# Side-chain changes in a minibinder against a Planctomycetia nucleoid-associated protein

A proline set among isoleucines, a glycine and a leucine marks the C-terminal loop of the target, a nucleoid-associated protein from Planctomycetia. This loop and the target's N-terminal region form most of a largely nonpolar site, which a helical minibinder of 89 residues is modelled to occupy. Every structure and binding outcome here is predicted; none has been measured.

Target sequence: MFGSLKNIGALTSLLGKREQIAKSVEKVLATLDQRRITVNAPDGSVTVVANGKSQVVSVSLAPAALAAAGSDEQARAALERTIAGAMAAAQVRAMEIARQEAQKEADALGVPELLSSIPGLIKK

Starting binder: SKEEKAELNAMIAEFKEDVKELTPKELEIVLEAVQLLRDIKLAFRGVSEKEYKKMAKEEGEENPIVLHTHYHDNLYAVALAELKKKLAQ

Folding the sequences together gives this model.
Amino acid sequence: MFGSLKNIGALTSLLGKREQIAKSVEKVLATLDQRRITVNAPDGSVTVVANGKSQVVSVSLAPAALAAAGSDEQARAALERTIAGAMAAAQVRAMEIARQEAQKEADALGVPELLSSIPGLIKK
Amino acid sequence: SKEEKAELNAMIAEFKEDVKELTPKELEIVLEAVQLLRDIKLAFRGVSEKEYKKMAKEEGEENPIVLHTHYHDNLYAVALAELKKKLAQ
Repeated sequence: MFGSLKNIGALTSLLGKREQIAKSVEKVLATLDQRRITVNAPDGSVTVVANGKSQVVSVSLAPAALAAAGSDEQARAALERTIAGAMAAAQVRAMEIARQEAQKEADALGVPELLSSIPGLIKK
Repeated sequence: SKEEKAELNAMIAEFKEDVKELTPKELEIVLEAVQLLRDIKLAFRGVSEKEYKKMAKEEGEENPIVLHTHYHDNLYAVALAELKKKLAQ
């Protein structure tokens, strides 16, 4: 990012697009709020849904997994770990999707480097 | 991580060199642009700068947004502080 900021003319051009950028940001955030990311645990015991802003929207438990957890402490602990893992995975995937949607808008604005980290020189 | 911190320090040093000879008007342009970019980047994490600072203070890296964002946001914060310092001179 700072490498792309060395040219004052480019920075001035960026600032001239401020209102277009603001509209694009609003559009992306609205899209992300409506986006749904579903993570299913490998064993089918847990389903987690998050939105594109990495907020968990729902957690669903398979009836068989819930029943086993109710009668077996090891099964309960395993279910709890599976829930935490699925929630983390859903949030990480949401962050990647958000990055992708934002990059599409940056490309459409003609400023593909807009979302490069400040280490845009490092090619993130 | 150590590699990320070394990269951060190198970028901060490059930034300080890049802005070293800028006029006050040019520094103002860079400041506004960097602030805009920080706001955009945080907005795509679903947060304002105020909300992010609160999350970072209260939850730290246990919050996934903070964990994923902290490295890059710190670079913006340092850059803005340097620009404000130079403009005060």

Each design alters the best binder so far, called the incumbent, and is compared with it.

## E26I + A33V

In binder helix 2, E26 rests on target I8 and A33 on target L11. With both replaced by β-branched residues, the design comes out far behind in the prediction, and no reliable pose emerges. Crowding at position 33 is plausible, but the changes cannot be separated.

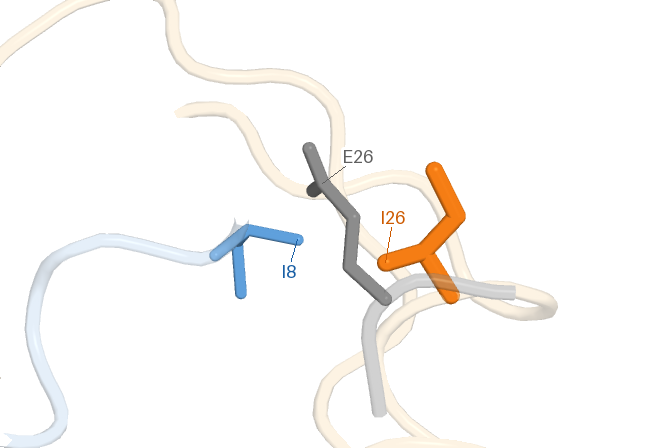
E26I near target I8, with the variant overlaid on the earlier pose, the old side chain gray, the new one orange and target residues blue. The close-ups each come from a single predicted structure, whose polar contacts are dashed; the text goes by what most predictions agree on, which may be fewer bonds.

## L75V

Binder L75, in helix 4, touches target F2 and P119. Shortening it to valine is predicted to be neutral, and the incumbent stays. V75 meets target M1 and F2, suggesting that a smaller aliphatic group can find comparable packing.

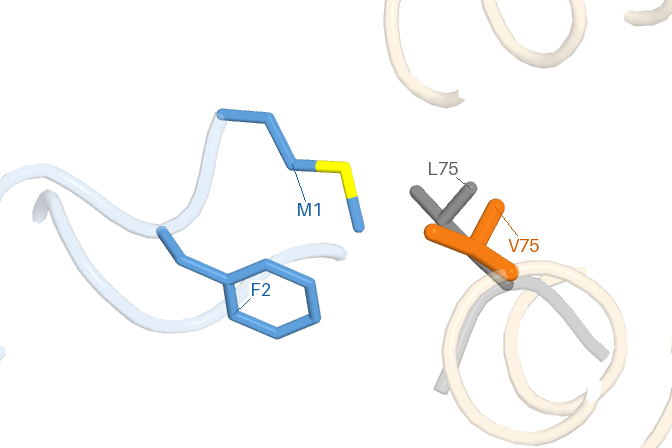
L75V with target M1 and F2, the old binder overlaid on the new pose.

## A88S

Near the binder's C-terminus, A88 has no lasting contact with the target. Serine leaves predicted affinity about the same and is not kept. It too stays clear of the target, which probably explains the indifference.

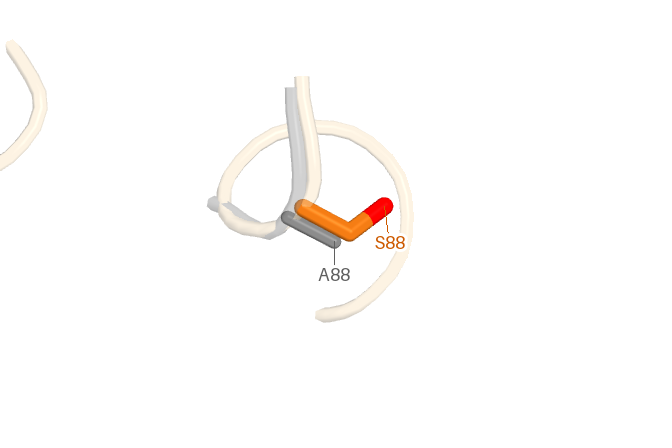
A88S, the old binder overlaid on the new pose, with no target residue near enough to draw.

## I40F

Binder I40, in helix 2, lies against target I21 and V25. With phenylalanine here, predicted affinity is lower. The ring also reaches target A106, L114 and L115, but the pose shifts and binder H72 leaves target P119. The extra bulk may disturb the wider fit.

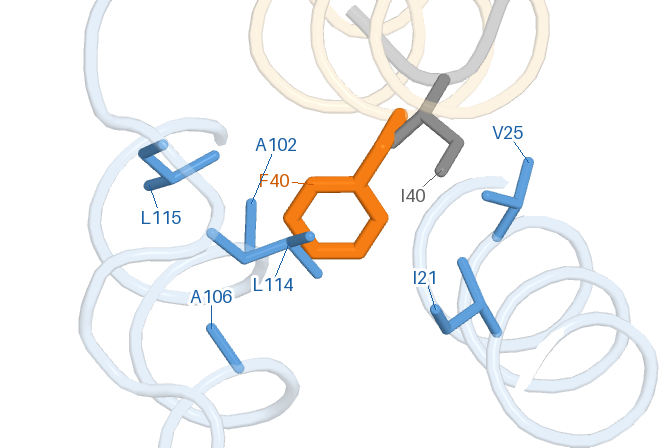
I40F among target I21, V25, A102, A106, L114 and L115.

## F15D

Aspartate replaces binder F15, a helix 1 residue that contacts target F2. The design comes out ahead in the prediction and becomes the incumbent. In a shifted pose, binder D15 and L75 both meet target L5, while L75 gives up target F2 and P119. Aspartate gains no evident charge partner, so the benefit may lie in the rearrangement that removing the ring allows.

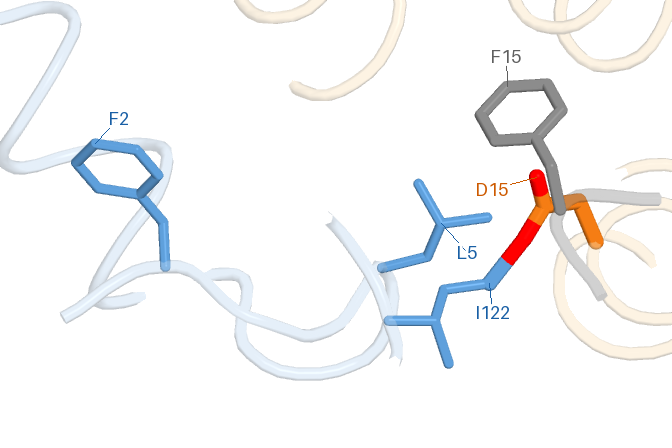
F15D with target F2, L5 and I122.

## M11H + D15W

In helix 1, binder M11 only grazes target P119, and D15 touches target L5. Introducing histidine and tryptophan is predicted to be deleterious. H11 makes no lasting contact, W15 turns to target F2, and binder I29 and V30 lose target L11 and L5, respectively. A ring at position 15 may again hinder the fit, though losing the methionine could also matter.

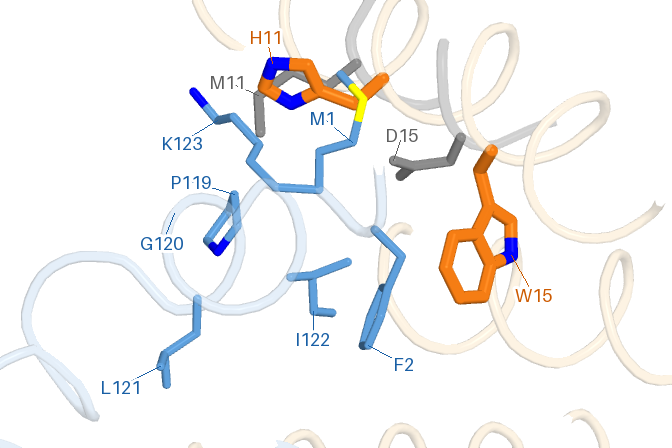
M11H + D15W with target M1, F2 and P119 through K123.

## I40Y

In the incumbent, binder I40 sits against target I21 and L114. Tyrosine puts the design far behind in the prediction. The binder adopts a different pose, in which Y40 has no stable partner. As with phenylalanine, the ring seems too large, and the cost of burying a hydroxyl may add to the penalty.

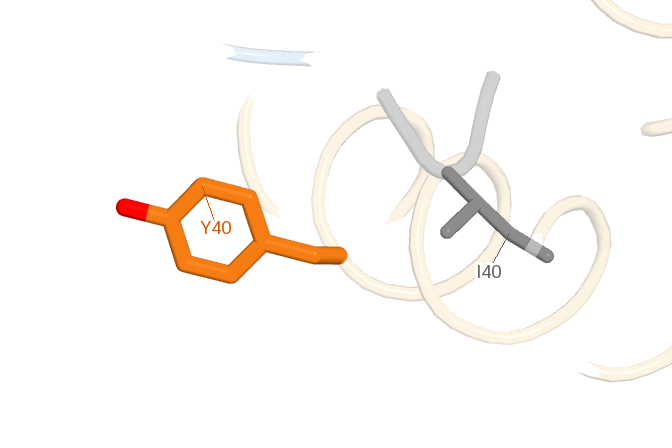
I40Y, the old binder overlaid on the new pose, with no target residue within drawing distance.

## K41L

Binder K41, in helix 2, lies along target L115 and I118. Predicted affinity is much lower with leucine, and the complex has no dependable pose. Its nonpolar neighbours would seem to suit leucine, so the contacts do not explain the result.

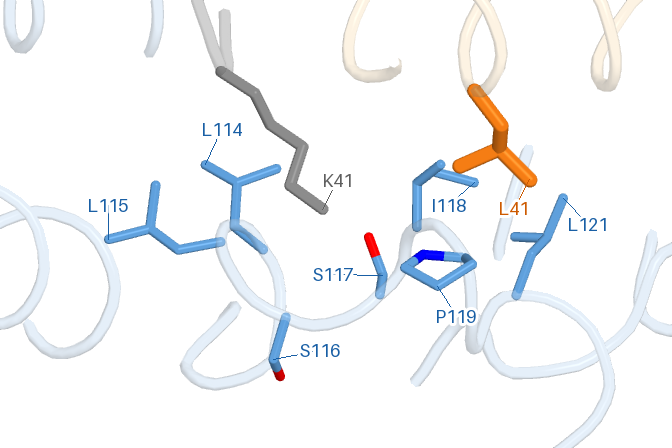
K41L overlaid on the earlier pose, with target L114 through P119 and L121.

## D15F + V78I

Phenylalanine returns in place of binder D15, which touches target L5, while isoleucine replaces V78, a helix 4 residue outside the interface. The pair comes out behind in the prediction. F15 contacts target M1, F2 and L5, I78 remains unengaged, and the shifted pose costs binder A33 and L37 their contacts with target L15 and L14. The ring is the likelier cause, given the earlier result for F15D alone.

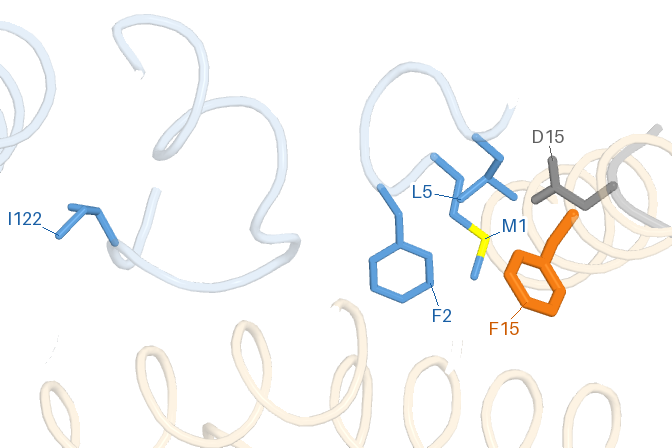
D15F with target M1, F2, L5 and I122.

## E26Q + K41F

Two charged residues of binder helix 2 change: E26, against target I8, and K41, against target L115 and I118. Predicted affinity is much higher, and both changes join F15D in the incumbent. Q26 retains target I8, while F41 contacts target I118, G120 and L121. Binder L37, I40 and F44 gain target M1, I118 and L29, respectively, as contacts with target L114 and L115 are lost.

A broad ring may seat the target's C-terminal loop in a way leucine cannot. Removing the charge at position 26 could also contribute, so the credit belongs to the pair.

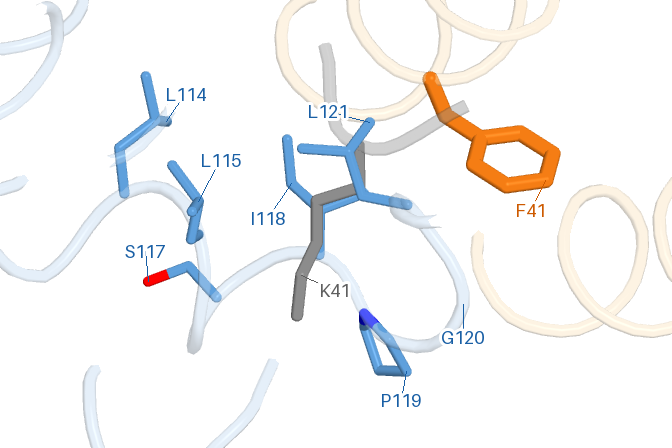
K41F with target L114, L115 and S117 through L121.

## E21G + Q35P

Binder E21, in helix 1, touches target K6, whereas Q35, in helix 2, has no regular partner. Glycine and proline together are predicted to be strongly deleterious, leaving no trustworthy pose. Both residues tend to destabilize helices, so either could be responsible.

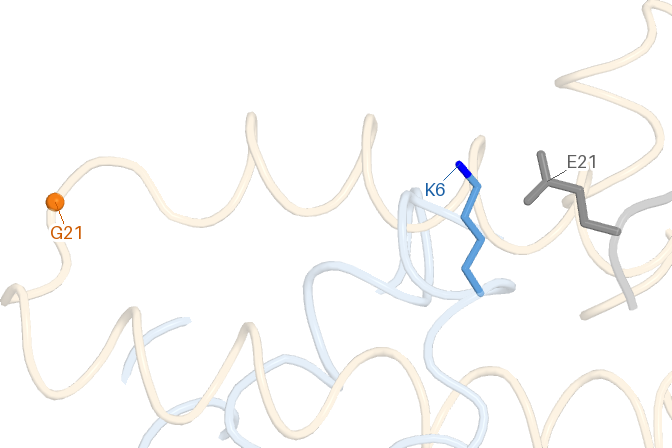
E21G beside target K6, with the variant overlaid on the earlier pose.

## Q35P

Proline now replaces the noncontacting binder Q35 on its own. The design again falls far behind in the prediction, without a reliable pose, so this change suffices for the loss. Proline lacks a backbone amide hydrogen and probably disrupts the helix that carries most of the interface.

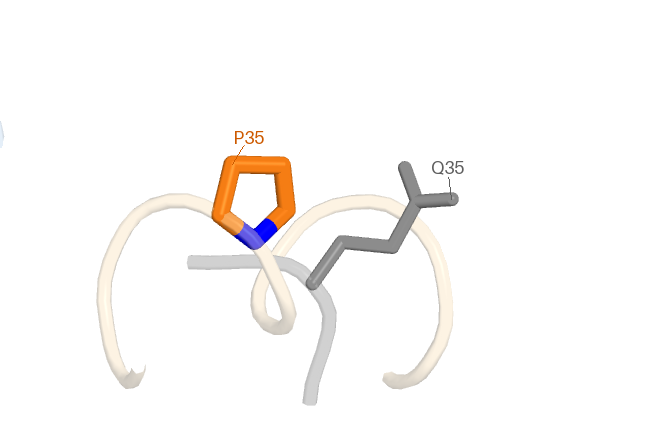
Q35P, with no target residue close enough to show.

## Y71P

Binder Y71, in helix 4, rests on target P119. Proline lowers predicted affinity. P71 still touches target P119, but binder M11 no longer does, and binder L37 loses target M1. Distortion of the helix, loss of the ring, or both may loosen this region.

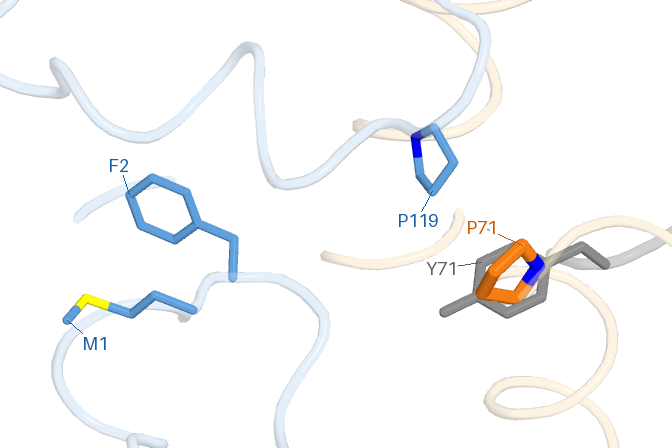
Y71P with target M1, F2 and P119.

## E21G + T69V

Glycine replaces binder E21, next to target K6, and valine replaces T69, which sits in helix 4 without a target partner. The design is level in the prediction and is not carried forward. Neither new residue holds a contact, and the salt bridge from binder E32 to target R18 disappears. That bridge and the E21 contact therefore seem dispensable, unless valine compensates.

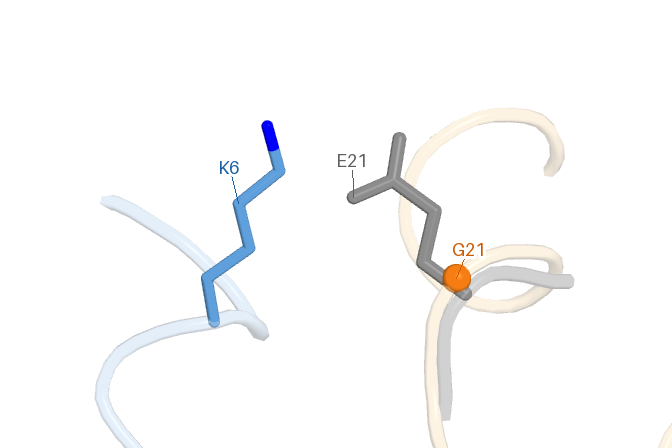
E21G beside target K6.

## Q26N + L75Q

Binder Q26 contacts target I8, and binder L75 contacts target M1 and L5. With asparagine and glutamine in their places, predicted affinity is far lower. N26 keeps its partner, but Q75 only brushes target M1 and P119, and helix 1 loses contacts with target L5 and P119. A polar amide in a nonpolar patch is the likelier cause, although neither change is isolated.

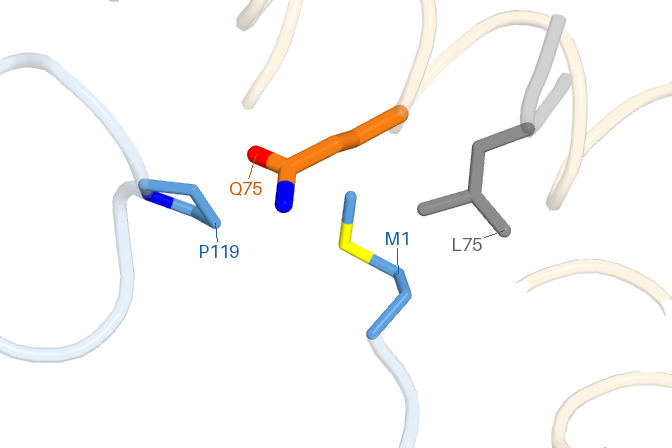
L75Q with target M1 and P119, the old binder overlaid on the new pose.

## R45Y

Binder R45, in helix 2, hydrogen-bonds to the backbone of target G120 and lies against target K123. Tyrosine is predicted to be deleterious. It preserves the hydrogen bond but leans on target L121, while binder F44 loses target V25 and binder L75 loses target M1. Flexible arginine may supply the bond with less disturbance to nearby packing.

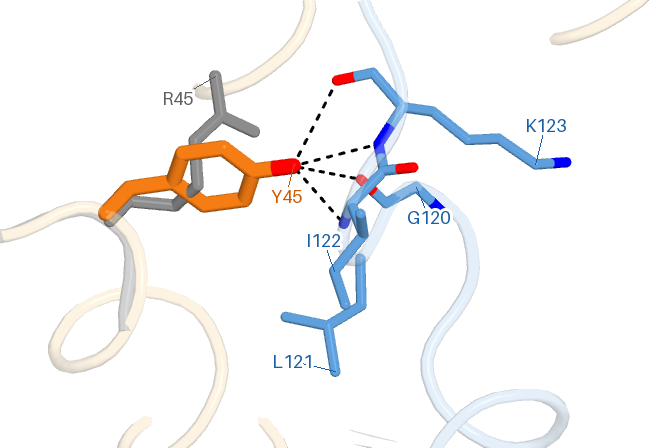
R45Y with target G120, L121, I122 and K123.

## D18Y + L36I

Binder D18, in helix 1, touches target K6, and binder L36, in helix 2, spans target L14, L15 and R18. This design comes out behind in the prediction. Y18 adds target L5 and a hydrogen bond to the target K6 backbone, while I36 keeps the same partners. Losses elsewhere, including binder A33 against target L15 and binder L37 against target M1, may outweigh the gains; which change causes them is unresolved.

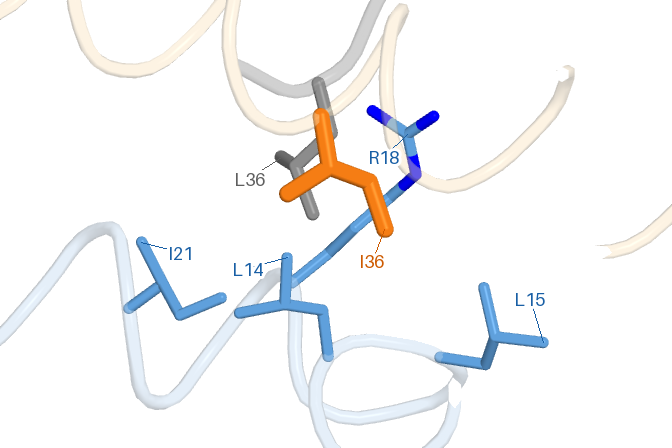
L36I with target L14, L15, R18 and I21.

## L37D

From helix 2, binder L37 reaches both ends of the target chain, touching M1, L14 and I118. Aspartate is predicted to be strongly deleterious. D37 meets only target M1 and F2, and binder L8, L22 and V30 also lose contacts. A short, charged side chain probably cannot hold this hydrophobic cluster together.

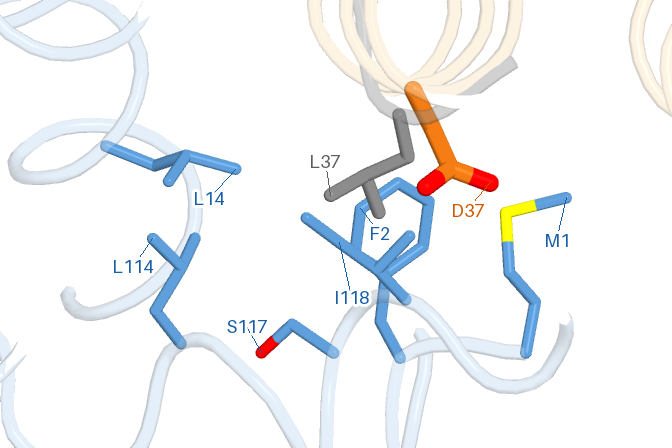
L37D with target M1, F2, L14, L114, S117 and I118.

## L75Y

Tyrosine replaces binder L75, which lies against target M1 and L5. Predicted affinity is lower. Y75 keeps target M1 but exchanges L5 for F2, and binder V34 gains target M1. Since valine is tolerated in the starting design, tyrosine may be too bulky or too polar here.

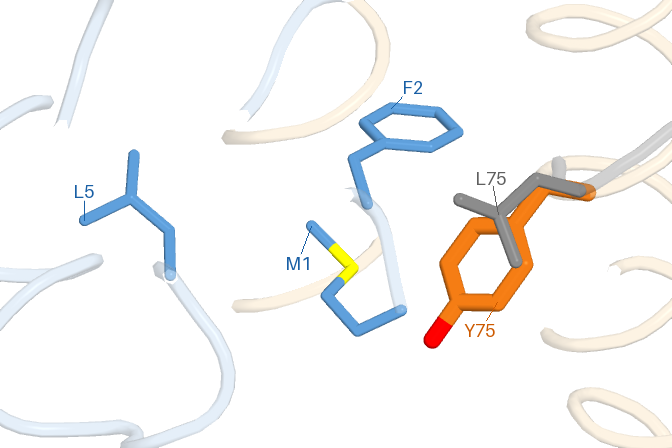
L75Y with target M1, F2 and L5.

## The resulting binder and its interface

The best design carries F15D + E26Q + K41F. It comes out far ahead of the starting binder in the prediction, with a confidently modelled interface.

Final binder: SKEEKAELNAMIAEDKEDVKELTPKQLEIVLEAVQLLRDIFLAFRGVSEKEYKKMAKEEGEENPIVLHTHYHDNLYAVALAELKKKLAQ

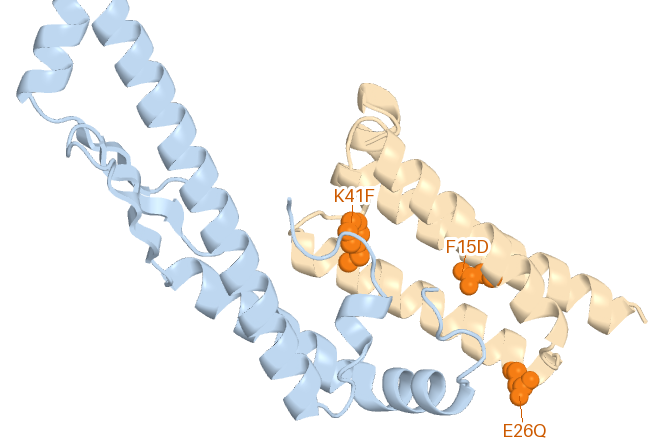
The final complex, with the target pale blue, the binder pale orange and the side chains that differ from the start as orange spheres.

The predictions favor an unbroken binder helix 2 with a nonpolar face. Binder I29, A33 and L36 cover the target's I8, L11, L14 and L15, and binder F44 sits among target V25, V28, L29, A102, L121 and I122. Between them, leucine is preferred to aspartate at position 37, and isoleucine to either ring tried at 40. Phenylalanine at 41, facing the target's C-terminal loop, is favored together with glutamine at 26, whereas leucine at 41 is strongly disfavored. Arginine suits position 45, where it bonds to the target G120 backbone.

On the flanking helices, binder L8, M11, H68 and Y71 surround target P119. Near target L5, the predictions favor aspartate over an aromatic residue at binder position 15, and a modest aliphatic side chain at 75. They argue against proline within the interface helices, even where it faces no target residue, and against charged or polar groups in the hydrophobic clusters. They also discourage enlarging a side chain merely to add contacts, since local gains often come with losses elsewhere in the interface.